# Substitutions in a minibinder against an HTH luxR-type domain

The target was an HTH luxR-type domain-containing protein from Flavobacteriia.

Target sequence: MQIRDFIEDHHAFIERIEDRLSAFQRTSDPYYLEEMKQLIQRKKRATSSFYVESQFSEITEENFLQKLQRAFPSLTSHELRICTLLKLGQSSKSIATNLSIKAASVDVARHRIRKKLEIPAGESLSRFLKSLD

Starting minibinder: SREEEERIYGSIVDAYQNMKDDGLFGSGGASDAEIDRRIAEFEAELEGADDDDRYAILGYLFILRLLRA

Predicted structure:
């Protein structure tokens, strides 16, 4: 299983959960709560069998992190994780869920990252990160 | 001061761009409840913030409070 497939599967999982929550909010039908529970259980099994460190060191992500840390050594490990998720297109809300922190804390970290990378005012941090090989 | 005003303005522009990248504006964007939650989170973060984080937080709060005005 490639790292891209794992990340895309994670995004699809989040999307399915959000769809089912919206359906529950519209209908109050407990079927959607049971479906979310089953989705979560399947994701837990898949994630427990996936060894992120060995698979996540595959060429694309490892090369990005190495280049970023080498060019900007002042970035902390926490900030590097946020950069990875921003490159993958995640919002502060999604990143916060992934890292189990507040969305406001992610937003503050994004401002720190912008300053460390010297991103011009008004330019997109996400676009800059996606432009790196 | 002039320097402080420019720093706050830069923080607002940066916060706006981050929020735009996240799709928070418009019909598919953040609900009023989500905006209120973010405001409360930023207000809590402000108490322990250093000077740089303070400017970042104030930039986000400026925009979020305008959306709720």
């Amino acid at each position: 299983m490639q790292i891209r497939d794992f990340i895309e599967d994670h995004h699809a999982f989040i999307e399915r959960i959000e769809d089912r929550l919206s359906a529950f909010q519209r209908t109050s039908d407990p079927y959607y709560l049971e479906e979310m529970k089953q989705l979560i259980q399947r994701k837990k099994r898949a994630t427990s069998s996936f060894y992120v460190e060995s698979q996540f060191s595959e060429i694309t992500e490892e090369n990005f992190l190495q280049k970023l840390q080498r060019a900007f050594p002042s970035l902390t490990s926490h900030e590097l994780r946020i950069c990875t998720l921003l490159k993958l297109g995640q919002s502060s809300k999604s990143i916060a869920t992934n890292l189990s922190i507040k969305a406001a804390s992610v937003d503050v970290a994004r401002h720190r990252i912008r300053k460390k990378l010297e991103i011009p005012a008004g330019e997109s941090l996400s676009r800059f990160l996606k432009s790196l090989d | 001061s002039r320097e402080e005003e420019e720093r706050i303005y830069g923080s607002i522009v940066d916060a706006y761009q981050n929020m735009k990248d996240d799709g928070l504006f418009g019909s598919g964007g953040a609900s009023d409840a989500e905006i209120d939650r973010r405001i409360a989170e930023f207000e809590a973060e402000l108490e322990g913030a250093d000077d740089d984080d303070r400017y970042a937080i104030l930039g986000y709060l400026f925009i979020l409070r305008l959306l709720r005005a």

Every structure and effect described here came from computational prediction, and none was measured.

## Helix 1 and the target's R110, H111 and R114

The first design carried N18->I in the binder's helix 1, and the predicted effect was stronger binding. The asparagine had rested against the target's R110, whereas isoleucine also reached H111 and R114. Arginine has a hydrocarbon stretch below its charged tip, so a branched nonpolar side chain plausibly suited this basic patch. Elsewhere, the binder's E34 gained a salt bridge to the target's K93, and its D52 lost one to the target's K115. This design became the template, the best so far and the base for further substitutions.

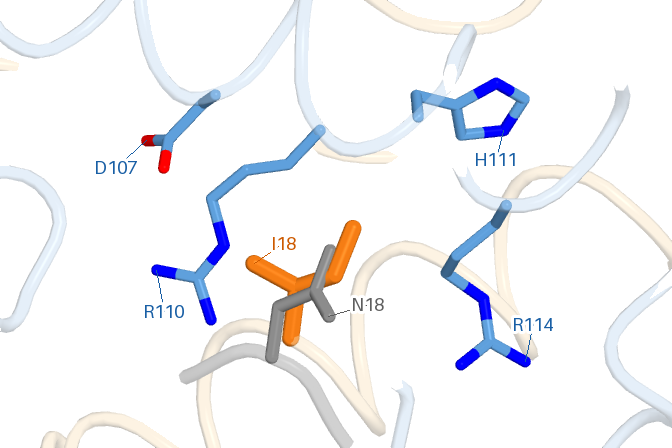
N18->I beside the target's D107, R110, H111 and R114, with the old side chain in gray, the new one in orange and target residues in blue. Only one of the repeated predictions is pictured each time, with dashes for its possible hydrogen bonds; the text follows the consensus of the predictions, so the two can differ.

For D14->Q, binding was expected to fall sharply. The aspartate had lain against the target's R114 and formed a salt bridge with it. Glutamine hydrogen-bonded to R114 and the backbone of the target's I119, and touched H111. These neutral contacts apparently could not replace the charge pair, and the template kept D14.

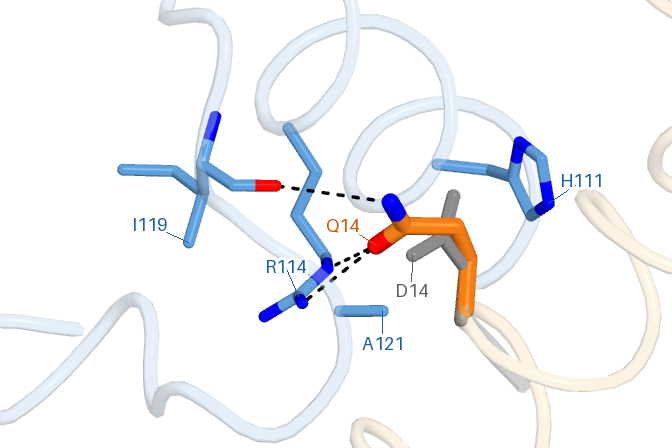
D14->Q with the target's H111, R114, I119 and A121.

Compared with the template, I18->Y produced much looser predicted binding. Isoleucine had fitted against the target's R110, H111 and R114, but the tyrosine design could not be placed reliably, so it offered no contacts to interpret. The ring may have been too large for a site that accommodated asparagine and isoleucine. I18 stayed.

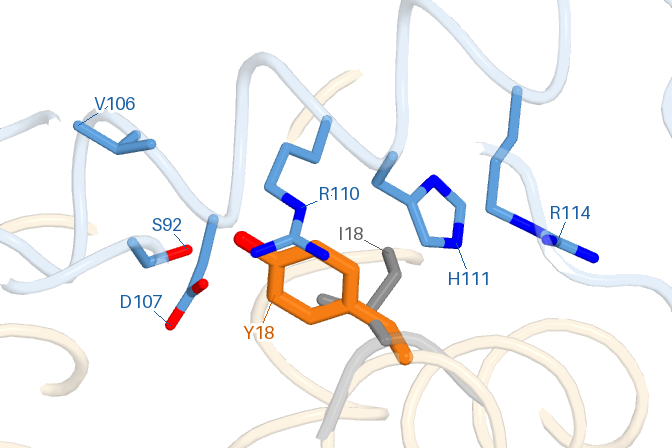
I18->Y, laid onto the template's pose, among the target's S92, V106, D107, R110, H111 and R114.

## Helices 2 and 3 and the surface around the target's V108

With A15->Y + D21->Q + A44->W, the modelled grip on the target loosened greatly, and the binder adopted a different pose. Its A15 had only grazed the target's H111, while Y15 lay against A104, D107 and V108 and hydrogen-bonded to D107. The binder's Q21 lost the hydrogen bond and packing that D21 had made with the target's S124. Position 44, in helix 2, made no lasting contact before or after. No single substitution could be blamed, and none was kept.

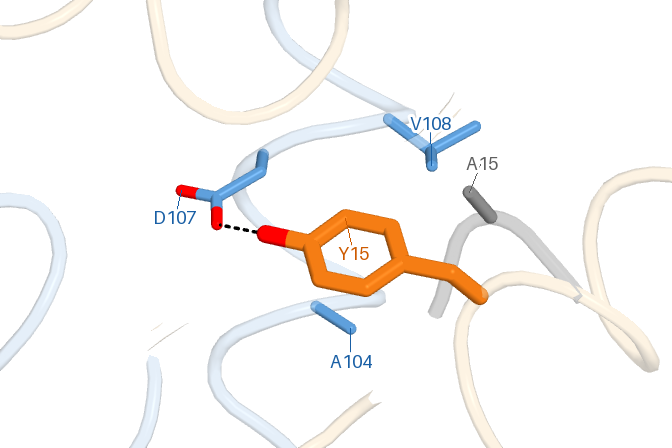
A15->Y, with the old binder laid onto the new pose, near the target's A104, D107 and V108.

The prediction for E45->Y read as probably no real difference in affinity. This helix 2 glutamate had touched and hydrogen-bonded to the target's S105. Tyrosine gave up the bond but spread across the target's A104, S105 and V108, while the binder's E34 lost its salt bridge. The added packing may have offset the polar losses. The template was unchanged.

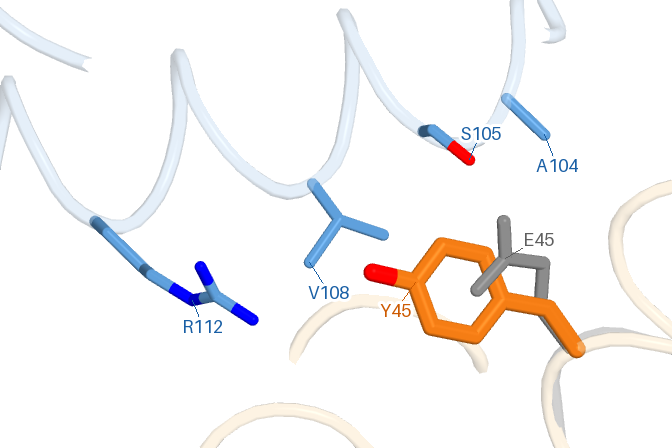
E45->Y with the target's A104, S105, V108 and R112.

The computed outcome of A56->F was a gain in binding. From helix 3, alanine had reached only the target's H111, whereas phenylalanine covered D107 and V108 as well. The ring probably filled spare room and buried the nonpolar valine. The binder's D52 also regained its salt bridge to the target's K115, and its Y60 shifted a hydrogen bond from the backbone of D107 to the side chain, though the binder's D14 and E45 lost some packing. F56 joined I18 in the template.

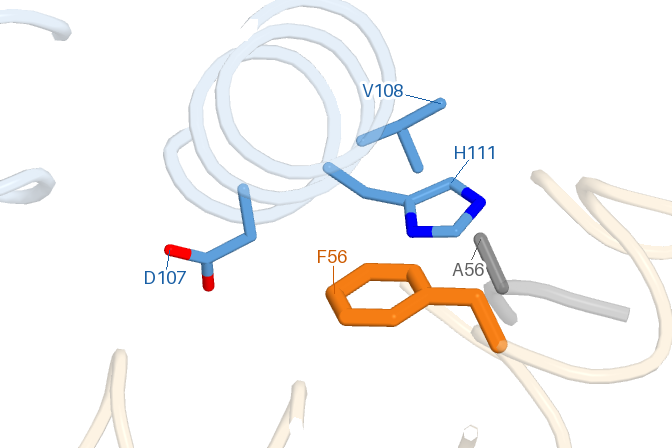
A56->F against the target's D107, V108 and H111.

## Helix 1 and the target's R114 to S124

The predicted effect of D14->S + Q17->A + I57->V was far weaker binding. Serine exchanged the salt bridge with the target's R114 for a hydrogen bond to H111. The binder's Q17 had lain along the target's loop at G122, E123 and S124, of which alanine reached only G122. The shorter V57 scarcely met the target's V108, where isoleucine had sat firmly. Any of these losses could have mattered, and the design was dropped.

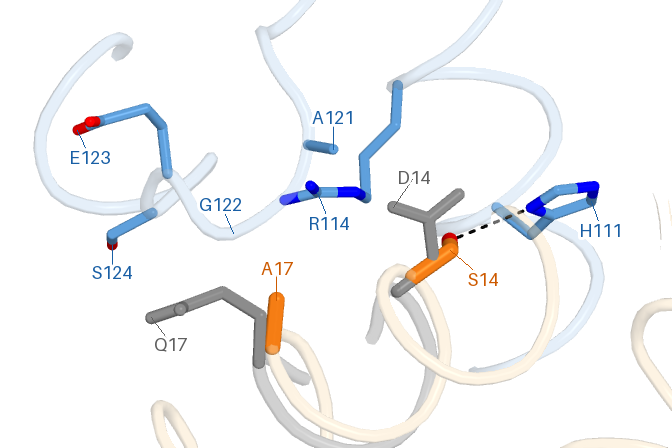
Q17->A and D14->S with the target's H111, R114, A121, G122, E123 and S124.

For D14->S alone, binding was again expected to fall steeply, so this substitution was sufficient for a large loss. Serine once more bonded to the target's H111 in place of the salt bridge to R114. A short neutral side chain and a longer one, glutamine, had now both fared badly here, which suggested that the negative charge was what counted. D14 remained.

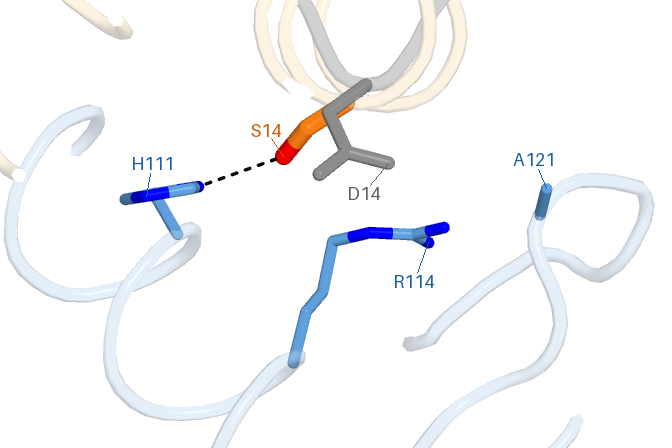
D14->S beside the target's H111, R114 and A121.

Relative to the template, M19->Y produced looser modelled binding. Neither side chain contacted the target consistently, and the only other change was extra packing of the binder's E45 against the target's S105. The contacts did not explain the loss. M19 was retained.

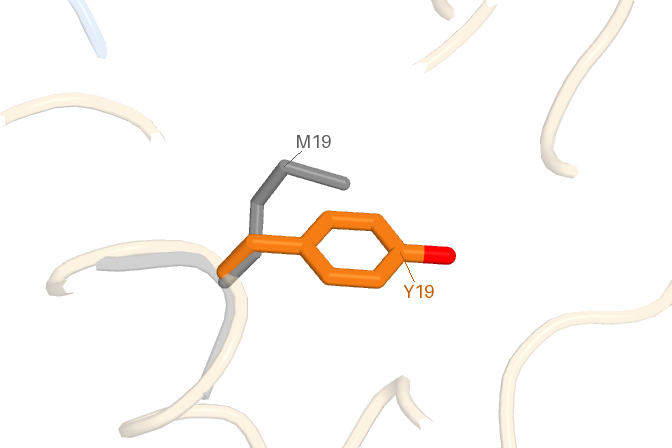
M19->Y, with no target residue near enough to be drawn.

## The surface facing the target's S92 and K102 to D107

The predicted grip of the D22->E + E41->Q + F56->Q design loosened greatly, and no dependable pose emerged. In the template, D22 had touched the target's S91, hydrogen-bonded to S92 and paired with R110. The binder's E41 had bonded to the backbone of the target's A103 and A104, and its F56 had covered the patch around V108. The design lengthened one acid, neutralized another and removed a ring all at once, so the causes could not be separated. It was discarded.

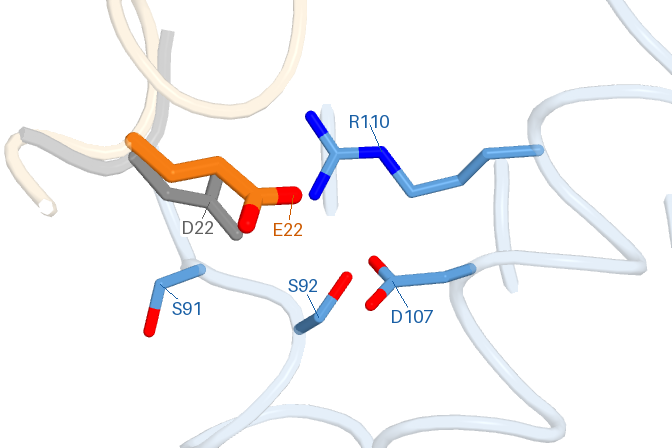
D22->E, laid onto the template's pose, with the target's S91, S92, D107 and R110.

For E41->A, the prediction pointed to a probable loss in affinity. Glutamate had leaned on the target's K102 and hydrogen-bonded to the backbone of A103 and A104, whereas alanine merely brushed A104. Those residues begin a target helix, where exposed backbone NH groups typically welcome a carboxylate. Losing that cap was a plausible cause, and E41 stayed.

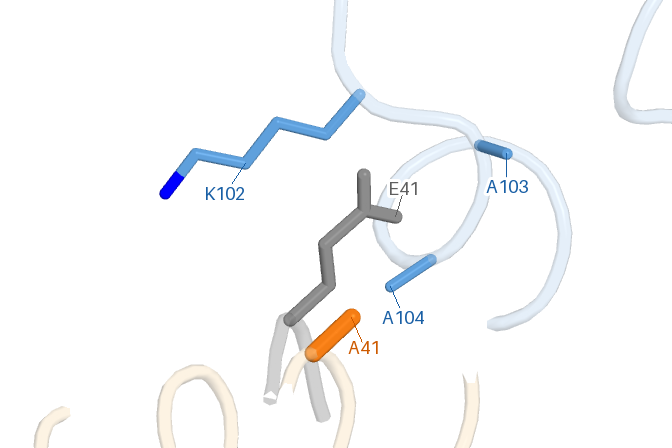
E41->A with the target's K102, A103 and A104.

The computed outcome of V13->L + Q17->A + A44->E was a gain in binding. Leucine touched the target's A121 as valine had, and A17 kept only G122 among its contacts with the target loop. The binder's A44 had hardly reached the target's K102, but E44 formed a salt bridge with it, as did the neighbouring E45. Placing acids around this lysine was an appealing explanation, although no design tested A44->E alone. All three substitutions entered the template.

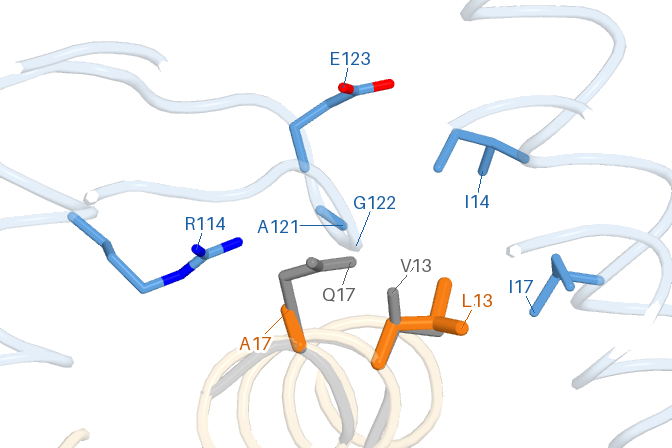
Q17->A and V13->L, with the old binder laid onto the new pose, near the target's I14, I17, R114, A121, G122 and E123.

The predicted effect of F42->T was weaker binding. Phenylalanine had packed against the target's A104 and D107, while the smaller threonine only skimmed A104. The binder's R38 also lost its packing against the target's A103 and A104, and its E41 lost the backbone bond to A103. The ring therefore seemed to support neighbouring contacts as well as making its own. F42 was kept.

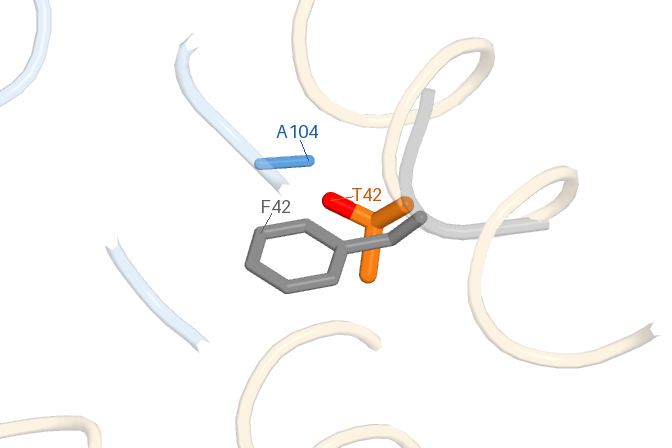
F42->T, with the old binder laid onto the new pose, beside the target's A104.

## Positions around the contact surface

For E6->R, binding was expected to hold. Neither residue at this early helix 1 position made a persistent contact with the target, which was probably why even a charge reversal was tolerated. The template kept E6.

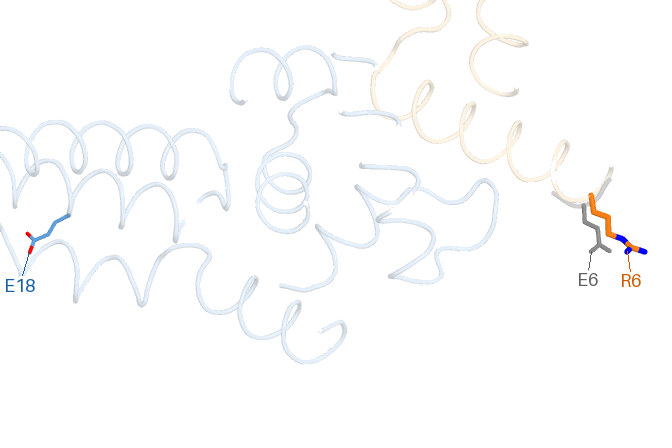
E6->R with the target's E18.

Set against the template, D50->N produced about equivalent predicted binding. This binder loop position had no stable contact with the target as either acid or amide. A salt bridge appeared between the binder's E34 and the target's K93 without evident benefit, and the substitution was not adopted.

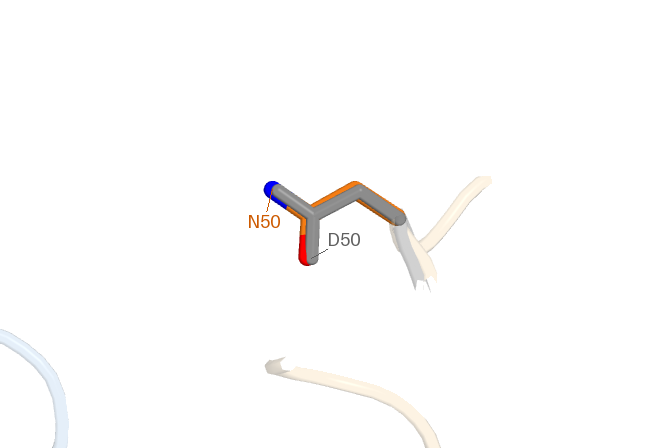
D50->N, with no target residue within drawing range.

The modelled grip of the Y16->R design neither tightened nor loosened appreciably. Although position 16 lay among contacting residues of helix 1, neither tyrosine nor arginine engaged the target steadily. Successive helical side chains point in different directions, so sequence neighbours can have very different roles. Y16 remained.

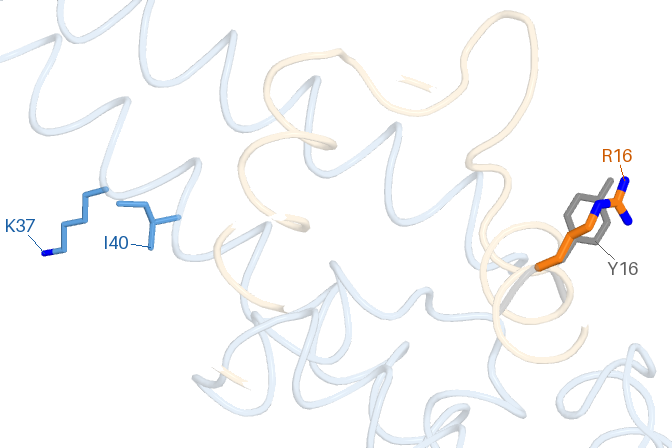
Y16->R with the target's K37 and I40.

The prediction for I12->Y suggested no real difference in affinity. Neither isoleucine nor the larger tyrosine held a contact with the target. The binder's E34 again paired with the target's K93, hinting that this salt bridge could come and go with little consequence. The template was left as it was.

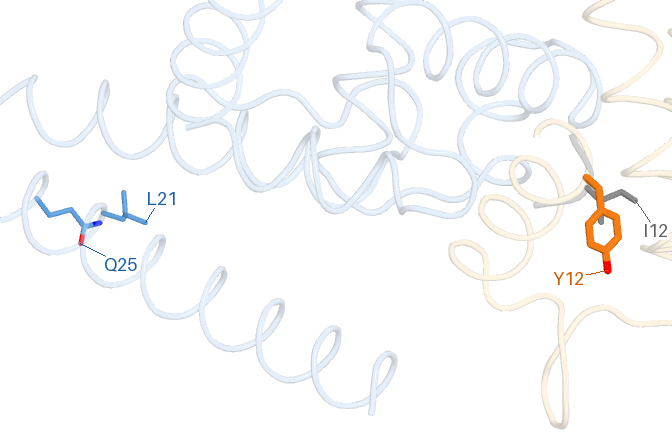
I12->Y with the target's L21 and Q25.

## The whole interface

The best design combined V13->L + Q17->A + N18->I + A44->E + A56->F. It was predicted to bind far better than the starting minibinder, with a confidently modelled interface.

Final sequence: SREEEERIYGSILDAYAIMKDDGLFGSGGASDAEIDRRIAEFEEELEGADDDDRYFILGYLFILRLLRA

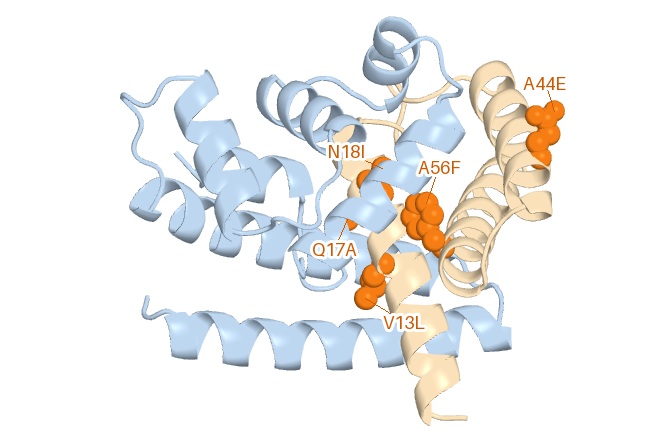
The final complex, with the target in pale blue, the binder in pale orange and side chains that differ from the start as orange spheres.

The predictions favored acidic binder side chains facing the target's basic residues. The clearest case was D14 against the target's R114. The binder's D22, D52 and D53 paired with the target's R110, K115 and R112 respectively, and its E44 and E45 with K102, although these pairings were not tested individually. The predictions also favored glutamate at binder position 41, against the backbone at the start of the target helix.

Among these charges, they favored nonpolar side chains of suitable size: isoleucine at 18 against the target's R110 and R114, phenylalanine at 42 against A104 and D107, and phenylalanine at 56 across D107, V108 and H111. They disfavored a neutral serine or glutamine at binder position 14, tyrosine at 18 or 19, and the smaller side chains tried at 41 and 42. The substitutions at 6, 12, 16 and 50, which made no steady contact with the target, offered no predicted gain.